# A minibinder for a bacterial type III restriction enzyme

## The target and its site

The target is a bacterial type III restriction enzyme, possibly just one domain of it. The binder is a helical protein of 68 residues.

Target sequence: MNNWEAKVINEIANLDNILFWHKIVERKGFCINGCINHYPDFLIRTKNDNTLLVEAKGDDRDNSDSARKLKMGRAWAAKAGNAFRYFMVFDGKEVEGAYRLEELLKVVGGL

Starting binder sequence: QISLAAFLKSNPYALVGVEILNTDFDMPEEEAVKNFRKFMREIGASKKISEKSIALYRELLREVRADQ

Folding the sequences together gives this model.
Amino acid sequence: MNNWEAKVINEIANLDNILFWHKIVERKGFCINGCINHYPDFLIRTKNDNTLLVEAKGDDRDNSDSARKLKMGRAWAAKAGNAFRYFMVFDGKEVEGAYRLEELLKVVGGL
Amino acid sequence: QISLAAFLKSNPYALVGVEILNTDFDMPEEEAVKNFRKFMREIGASKKISEKSIALYRELLREVRADQ
């Protein structure tokens, strides 16, 4: 877990409304045909029964990859309903639809 | 409390969310479904949960790829 991921989850875990969280680990060892297995970083369950998938983006990654992932996460959350949320949180970069950590904490803290 | 695997295998929406975000956009649908089925077997999801999860996964994958 890199430093940005650690900061994100430590801040979330310090909120009063968090029931549990898990770091989502890659599947055991093998990607068929060499494709990338890139799970969201965290699954978080709140005391109000909301389930959150959170991806922490701290690198100079291609913004088109992040935009694609955000669209996928938003489409999933829309299908799954109000009890399910997807968040992408960036360190320093501005990405449409993504959160800065301070903003994310305000939203998650109300869930 | 509850383990990640136990939570996922009993919650199709959470399970689909984790897998759709891990899906290579260029992977053929049937290969993606085959990989998802293998994952569900590995975590011990029931047949009923697996069938519901696959149906949701296919629907969402097609919707995302249609790109509106």

The site on the target combines a helix running through Arg68, Met72, Trp76 and Lys79, strands carrying Phe20, His22, Leu43, Leu53 and Phe84, and a loop from Asn37 to Pro40. All structures and effects here come from comparing computed models, and none is measured. Each variant is built from the best design so far and judged against it.

## Helix 2 and the following loop

The first variant combines Tyr13Arg and Leu21Val in the binder's helix 2. Tyr13 lies against target Ala80 and Phe84 and makes a backbone hydrogen bond with Trp76. Leu21 nestles among target Pro40, Leu53, Met72 and Tyr86, with a backbone hydrogen bond to Lys69. Together, the changes sharply decrease predicted affinity. No reliable bound arrangement emerges, so new contacts cannot be read. Adding charge beside nonpolar residues and shortening an enclosed side chain could both be costly.

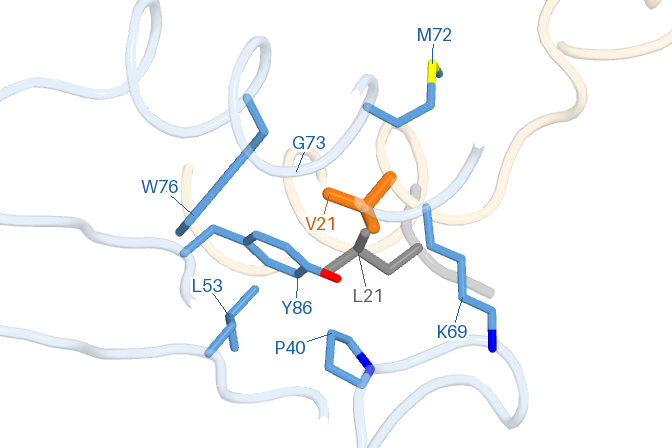
Leu21Val near target Pro40, Met72 and Tyr86, with the old side chain gray, the new one orange and target residues blue. Only one of the repeated predictions is pictured each time, with dashes for its possible hydrogen bonds; only those that persist from model to model count as bonds in the text.

Next come Asp24Pro, at a loop position with no consistent target contact, and Phe39Arg, in helix 3, where the phenylalanine rests against target Arg27. As a result of the pair, predicted affinity increases, and both mutations are carried forward. Pro24 still has no steady partner, Arg39 only grazes target Arg27 and Tyr39, and binder Asn11 eases away from target Phe84. These contacts do not explain the gain. Proline may stiffen the loop, or arginine may suit an exposed position, but neither is tested alone.

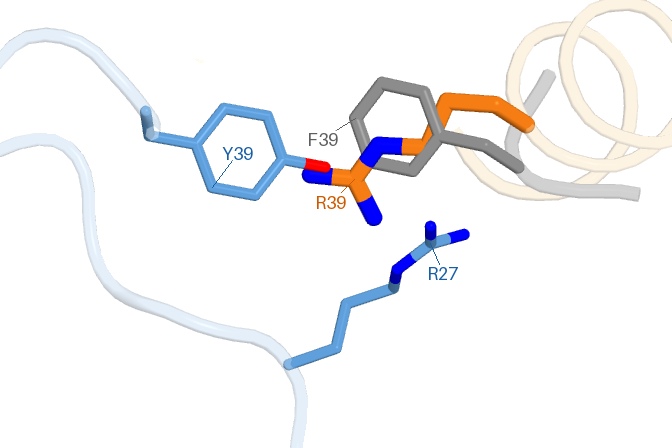
Phe39Arg beside target Arg27 and Tyr39.

Leu21Val returns with Glu63Asp. Leu21 now touches target Pro40, Lys69, Met72 and Tyr86, while Glu63, in helix 4, forms a salt bridge with target Lys79. For this variant, we'd expect much weaker binding than for the best design so far. Asp63 keeps the salt bridge, but Val21 loses Met72 and the hydrogen bond to Lys69, and binder Leu60 leaves target Ala75. Valine, shorter and less suited to helices, is the likelier cause, since it appears in both weakened variants.

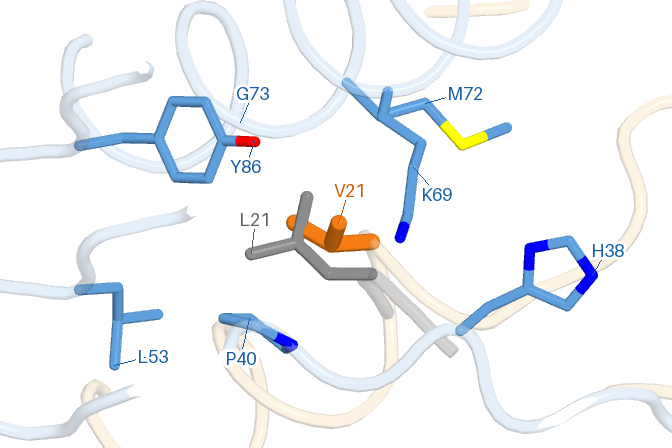
Leu21Val among target Pro40, Lys69, Met72 and Tyr86.

Phe25Trp enlarges a binder loop residue that leans on target Arg68. Judged against the best design so far, its predicted hold is neither firmer nor looser, and Phe25 stays. Tryptophan keeps Arg68 and also reaches target Met72. Either ring can lie along an arginine, and the extra surface apparently adds little.

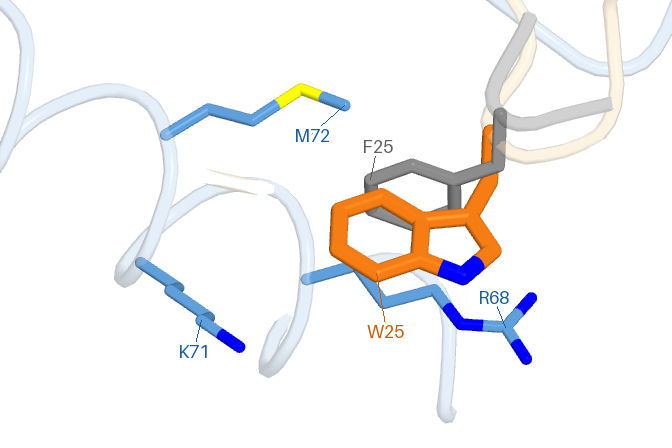
Phe25Trp with target Arg68, Lys71 and Met72.

## The length of helix 2

Ala14Trp and Asn22Ala change opposite ends of helix 2. Ala14 only brushes target Thr51, Trp76 and Phe84. Asn22 sits against target His38 and Tyr39 and hydrogen bonds to their backbone. Modelled in complex, this variant seems a far weaker binder. Ala22 stays beside the loop without those bonds, and Trp14 meets target Leu43. Some nonpolar contacts appear elsewhere, but binder Ile2 and Leu4 lose their backbone bonds to target His22. The tryptophan may pry the N-terminus away, and losing the asparagine's amide could add to the cost.

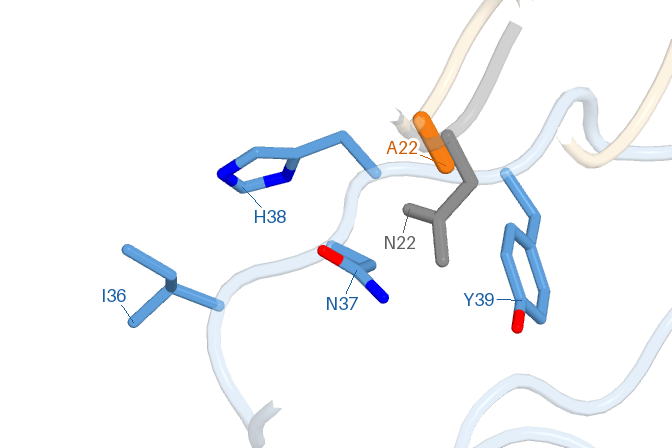
Asn22Ala beside the target loop of Ile36, Asn37, His38 and Tyr39.

Gly17Ala adds a methyl group where helix 2 skims target Leu53 and Trp76. It comes with Ile43Leu, at a helix 3 position with no lasting target contact. The changes greatly decrease the binder's computed affinity. Ala17 presses against Trp76, and Leu43 of the binder remains without a partner. Backbone bonds from binder Leu4 to target His22 and from binder Leu21 to target Lys69 disappear. Even a methyl may hold the helix too far out, although an effect of Ile43Leu on the fold cannot be excluded.

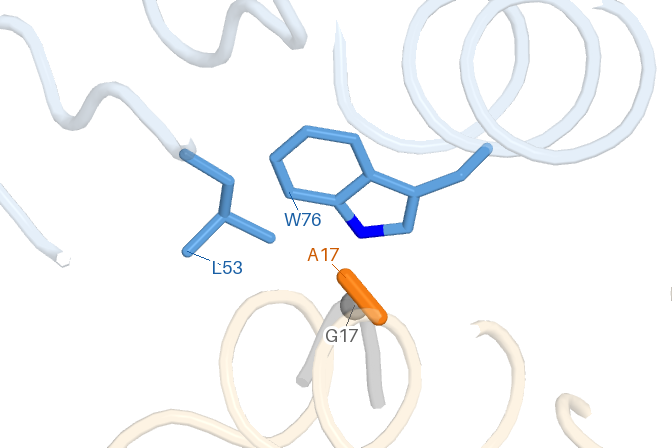
Gly17Ala facing target Leu53 and Trp76.

Ile20Phe changes a helix 2 residue that touches target Met72. With this mutation alone, predicted affinity increases, and it joins the best design so far. The new ring contacts both Met72 and Trp76 on the target helix. A broad aromatic face probably covers the methionine and the neighboring indole better than isoleucine does.

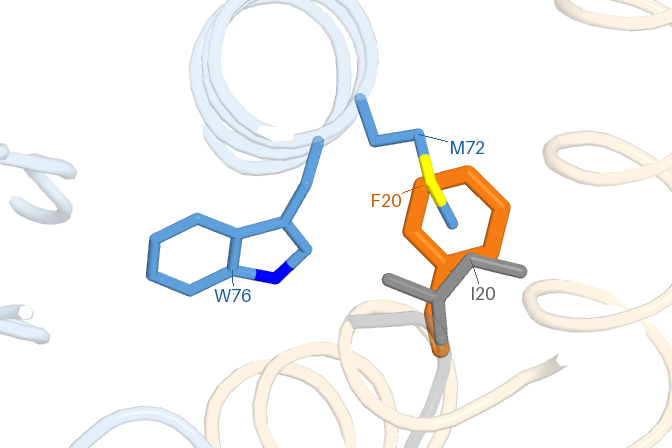
Ile20Phe next to target Met72 and Trp76.

## Around the strands and the flanking loops

Asn11Ile and Phe25Gln alter the loops on either side of helix 2. Asn11 lightly touches target Phe84, and Phe25 lies along target Arg68. We'd expect this variant to bind far more weakly than the best design so far. Ile11 settles against Phe84, Gln25 still reaches Arg68, and binder Arg39 finds target Phe30. However, binder Glu19 loses its hydrogen bond to target Tyr39, and binder Glu59 sits less closely against target Lys79. Glutamine may be a poor substitute for a ring, or isoleucine may distort the turn into helix 2.

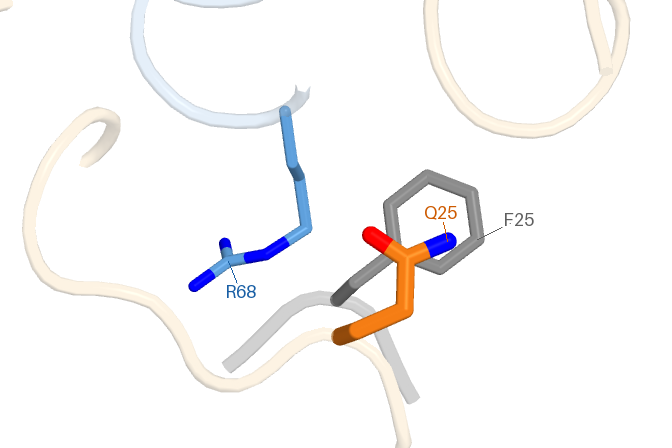
Phe25Gln beside target Arg68.

Tyr13Ala removes the binder ring that covers target Ala80 and Phe84. Its modelled hold is about as firm as that of the best design so far, which keeps Tyr13. Alanine retains Phe84 and the backbone bond with target Trp76. Ala80 contact is lost, as are the bond from binder Leu4 to target His22 and the contact of binder Asn22 with target Asn37. The ring seems dispensable, perhaps because the backbone does the useful work here.

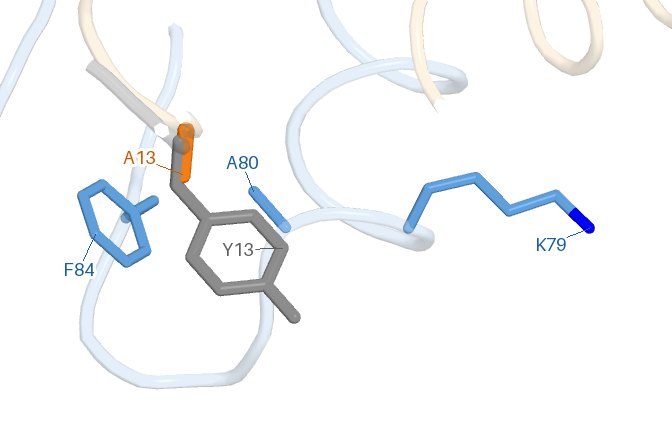
Tyr13Ala near target Lys79, Ala80 and Phe84.

Leu4Met is paired with Ala14Trp. Leu4, in helix 1, fits against target His22, Ile24 and Leu43 and bonds to His22 through the backbone. Ala14 is in faint contact with target Leu43, Thr51 and Phe84. In the model, this variant appears to bind much more weakly. Met4 touches target Phe20 and His22 but gives up Ile24, Leu43 and the hydrogen bond. Trp14 again occupies target Leu43, which binder Phe7 leaves, and binder Ile2 loses its contacts. Both Trp14 variants disturb the N-terminus, suggesting that the large ring competes with helix 1 for space.

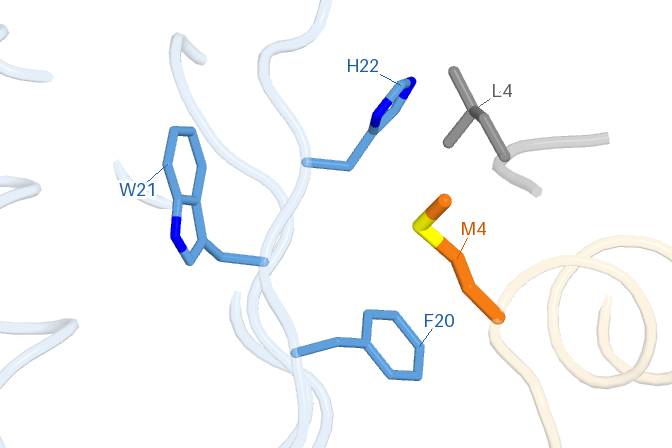
Leu4Met near target Phe20, Trp21 and His22, with the old binder superimposed on the new pose.

## The target's Trp76 helix and Tyr39 loop

Gly17Phe and Glu19Val both lie in helix 2. Gly17 passes close to target Leu53 and Trp76, while Glu19 rests on target Tyr39 and hydrogen bonds to it. The changes lower predicted affinity by a wide margin. Phe17 contacts target Leu53, Gly73, Trp76 and Tyr86, but the binder shifts position. Val19 trades Tyr39 for target Ile32, and binder Leu4 comes away from target His22 and Leu43. The ring probably acts as a wedge, and new contacts along the target loop do not appear to compensate.

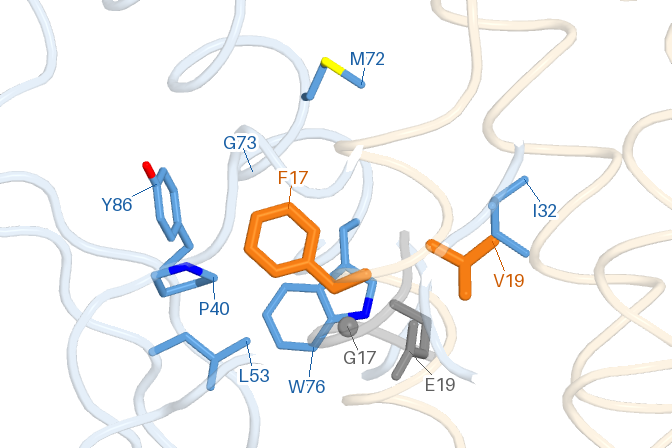
Gly17Phe and Glu19Val with target Ile32, Leu53, Gly73, Trp76 and Tyr86.

Glu59Tyr replaces a helix 4 residue that lies against target Lys79 and forms a salt bridge with it. Predicted affinity holds, and Glu59 is retained. Tyrosine still touches the lysine, although the salt bridges from both binder positions 59 and 63 are gone. These charge pairs may be worth little when exposed to water, or the ring may make up for them.

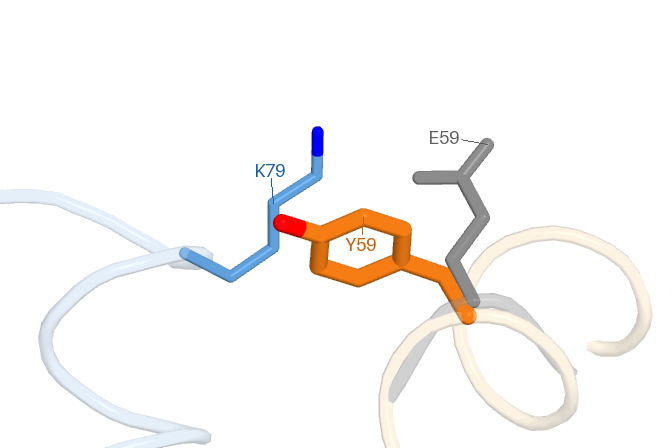
Glu59Tyr beside target Lys79.

Ser3Arg changes an N-terminal residue that grazes target His22, and Gly17Ser puts a hydroxyl opposite target Leu53 and Trp76. We'd expect binding far below that of the best design so far. The model cannot place this binder with confidence. Arginine's share is unknown, but every variant that replaces Gly17 fares badly, which fits a need for close approach there.

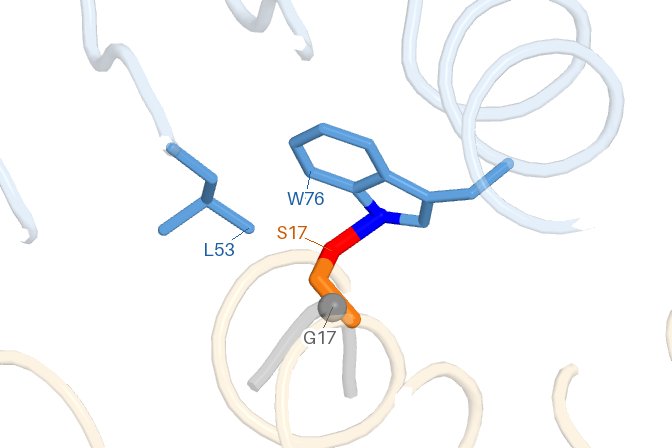
Gly17Ser opposite target Leu53 and Trp76.

## Helix 2 and its neighbors

Val18Ile enlarges a helix 2 residue set between target Ile24, Tyr39 and Leu53, while Phe25Glu replaces the ring beside target Arg68. The predicted hold is much looser than that of the best design so far. No dependable pose is found, so there is no evidence of a salt bridge from Glu25. Isoleucine may crowd its niche, and the result also fits a preference for an aromatic residue at binder position 25.

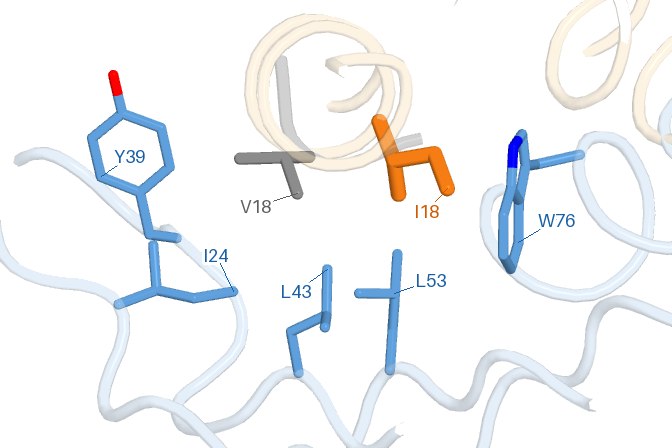
Val18Ile among target Ile24, Tyr39 and Leu53, with the variant superimposed on the earlier design's pose.

Thr23Ile changes a residue just past helix 2 that has only glancing contact with target Met72. Modelled with the target, this variant seems a much weaker binder. Isoleucine makes fuller contact with Met72, yet binder Ile2 and Leu4 lose their backbone bonds to target His22, and Leu4 leaves target Ile24. The added bulk may tilt the binder, or the threonine hydroxyl may help shape the loop. The local contact alone does not account for the drop.

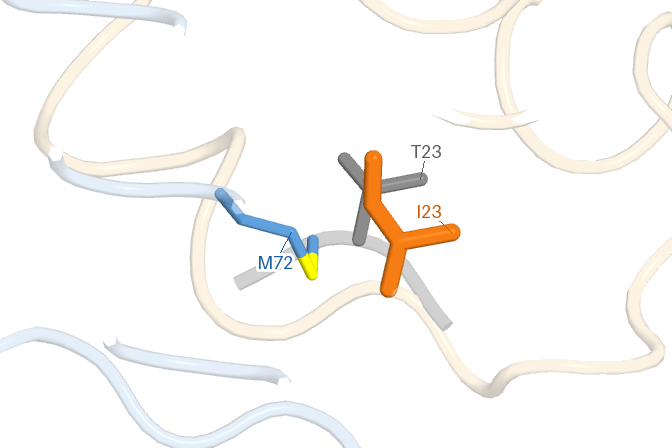
Thr23Ile next to target Met72.

Ala14Asp introduces a charge near target Leu43, Thr51 and Phe84, and Arg39Asn shortens a helix 3 residue that just reaches target Tyr39. Together they greatly reduce computed affinity, and no trustworthy complex is obtained. Enclosing a carboxylate in a tight, largely nonpolar space is a plausible cause, though Asn39 may contribute.

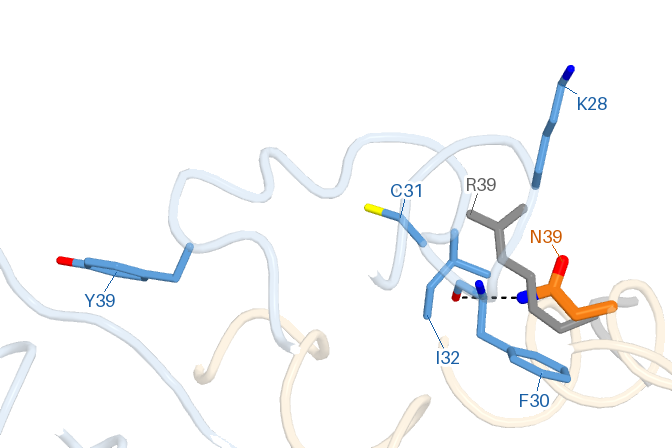
Arg39Asn near target Lys28, Phe30, Cys31, Ile32 and Tyr39.

## The resulting design

The best design overall carries Ile20Phe, Asp24Pro and Phe39Arg. It is predicted to bind far better than the starting design, and its interface is modelled with confidence.

Final binder sequence: QISLAAFLKSNPYALVGVEFLNTPFDMPEEEAVKNFRKRMREIGASKKISEKSIALYRELLREVRADQ

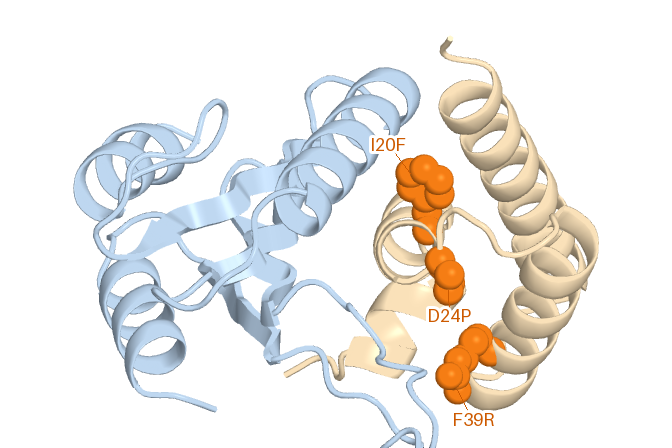
The final complex, with the target pale blue, the binder pale orange and side chains that differ from the start shown as orange spheres.

## What this target wants from a binder

The predictions favor a closely seated helix 2. That means phenylalanine at binder position 20 over target Met72 and Trp76, leucine at 21 against target Pro40, Met72 and Tyr86, and very small residues at 14 and 17. Val18, Glu19 and Asn22 supply nonpolar contact and hydrogen bonds around the target's Tyr39 loop. Apart from position 20, the evidence for these preferences comes from paired mutations.

Outside that helix, the models favor keeping binder Ile2, Leu4 and Phe7 on the target strands near Phe20, His22 and Leu43. They also favor threonine over isoleucine at 23, an aromatic ring at 25 beside target Arg68, and Pro24 with Arg39 as a pair. Binder positions 13 and 59 are more forgiving, accepting alanine and tyrosine respectively.

The main things to avoid are bulk or charge at binder position 14, any side chain at 17, and valine at 21. In these predictions, a new local contact is often a poor trade when the binder's N-terminus comes loose along with it.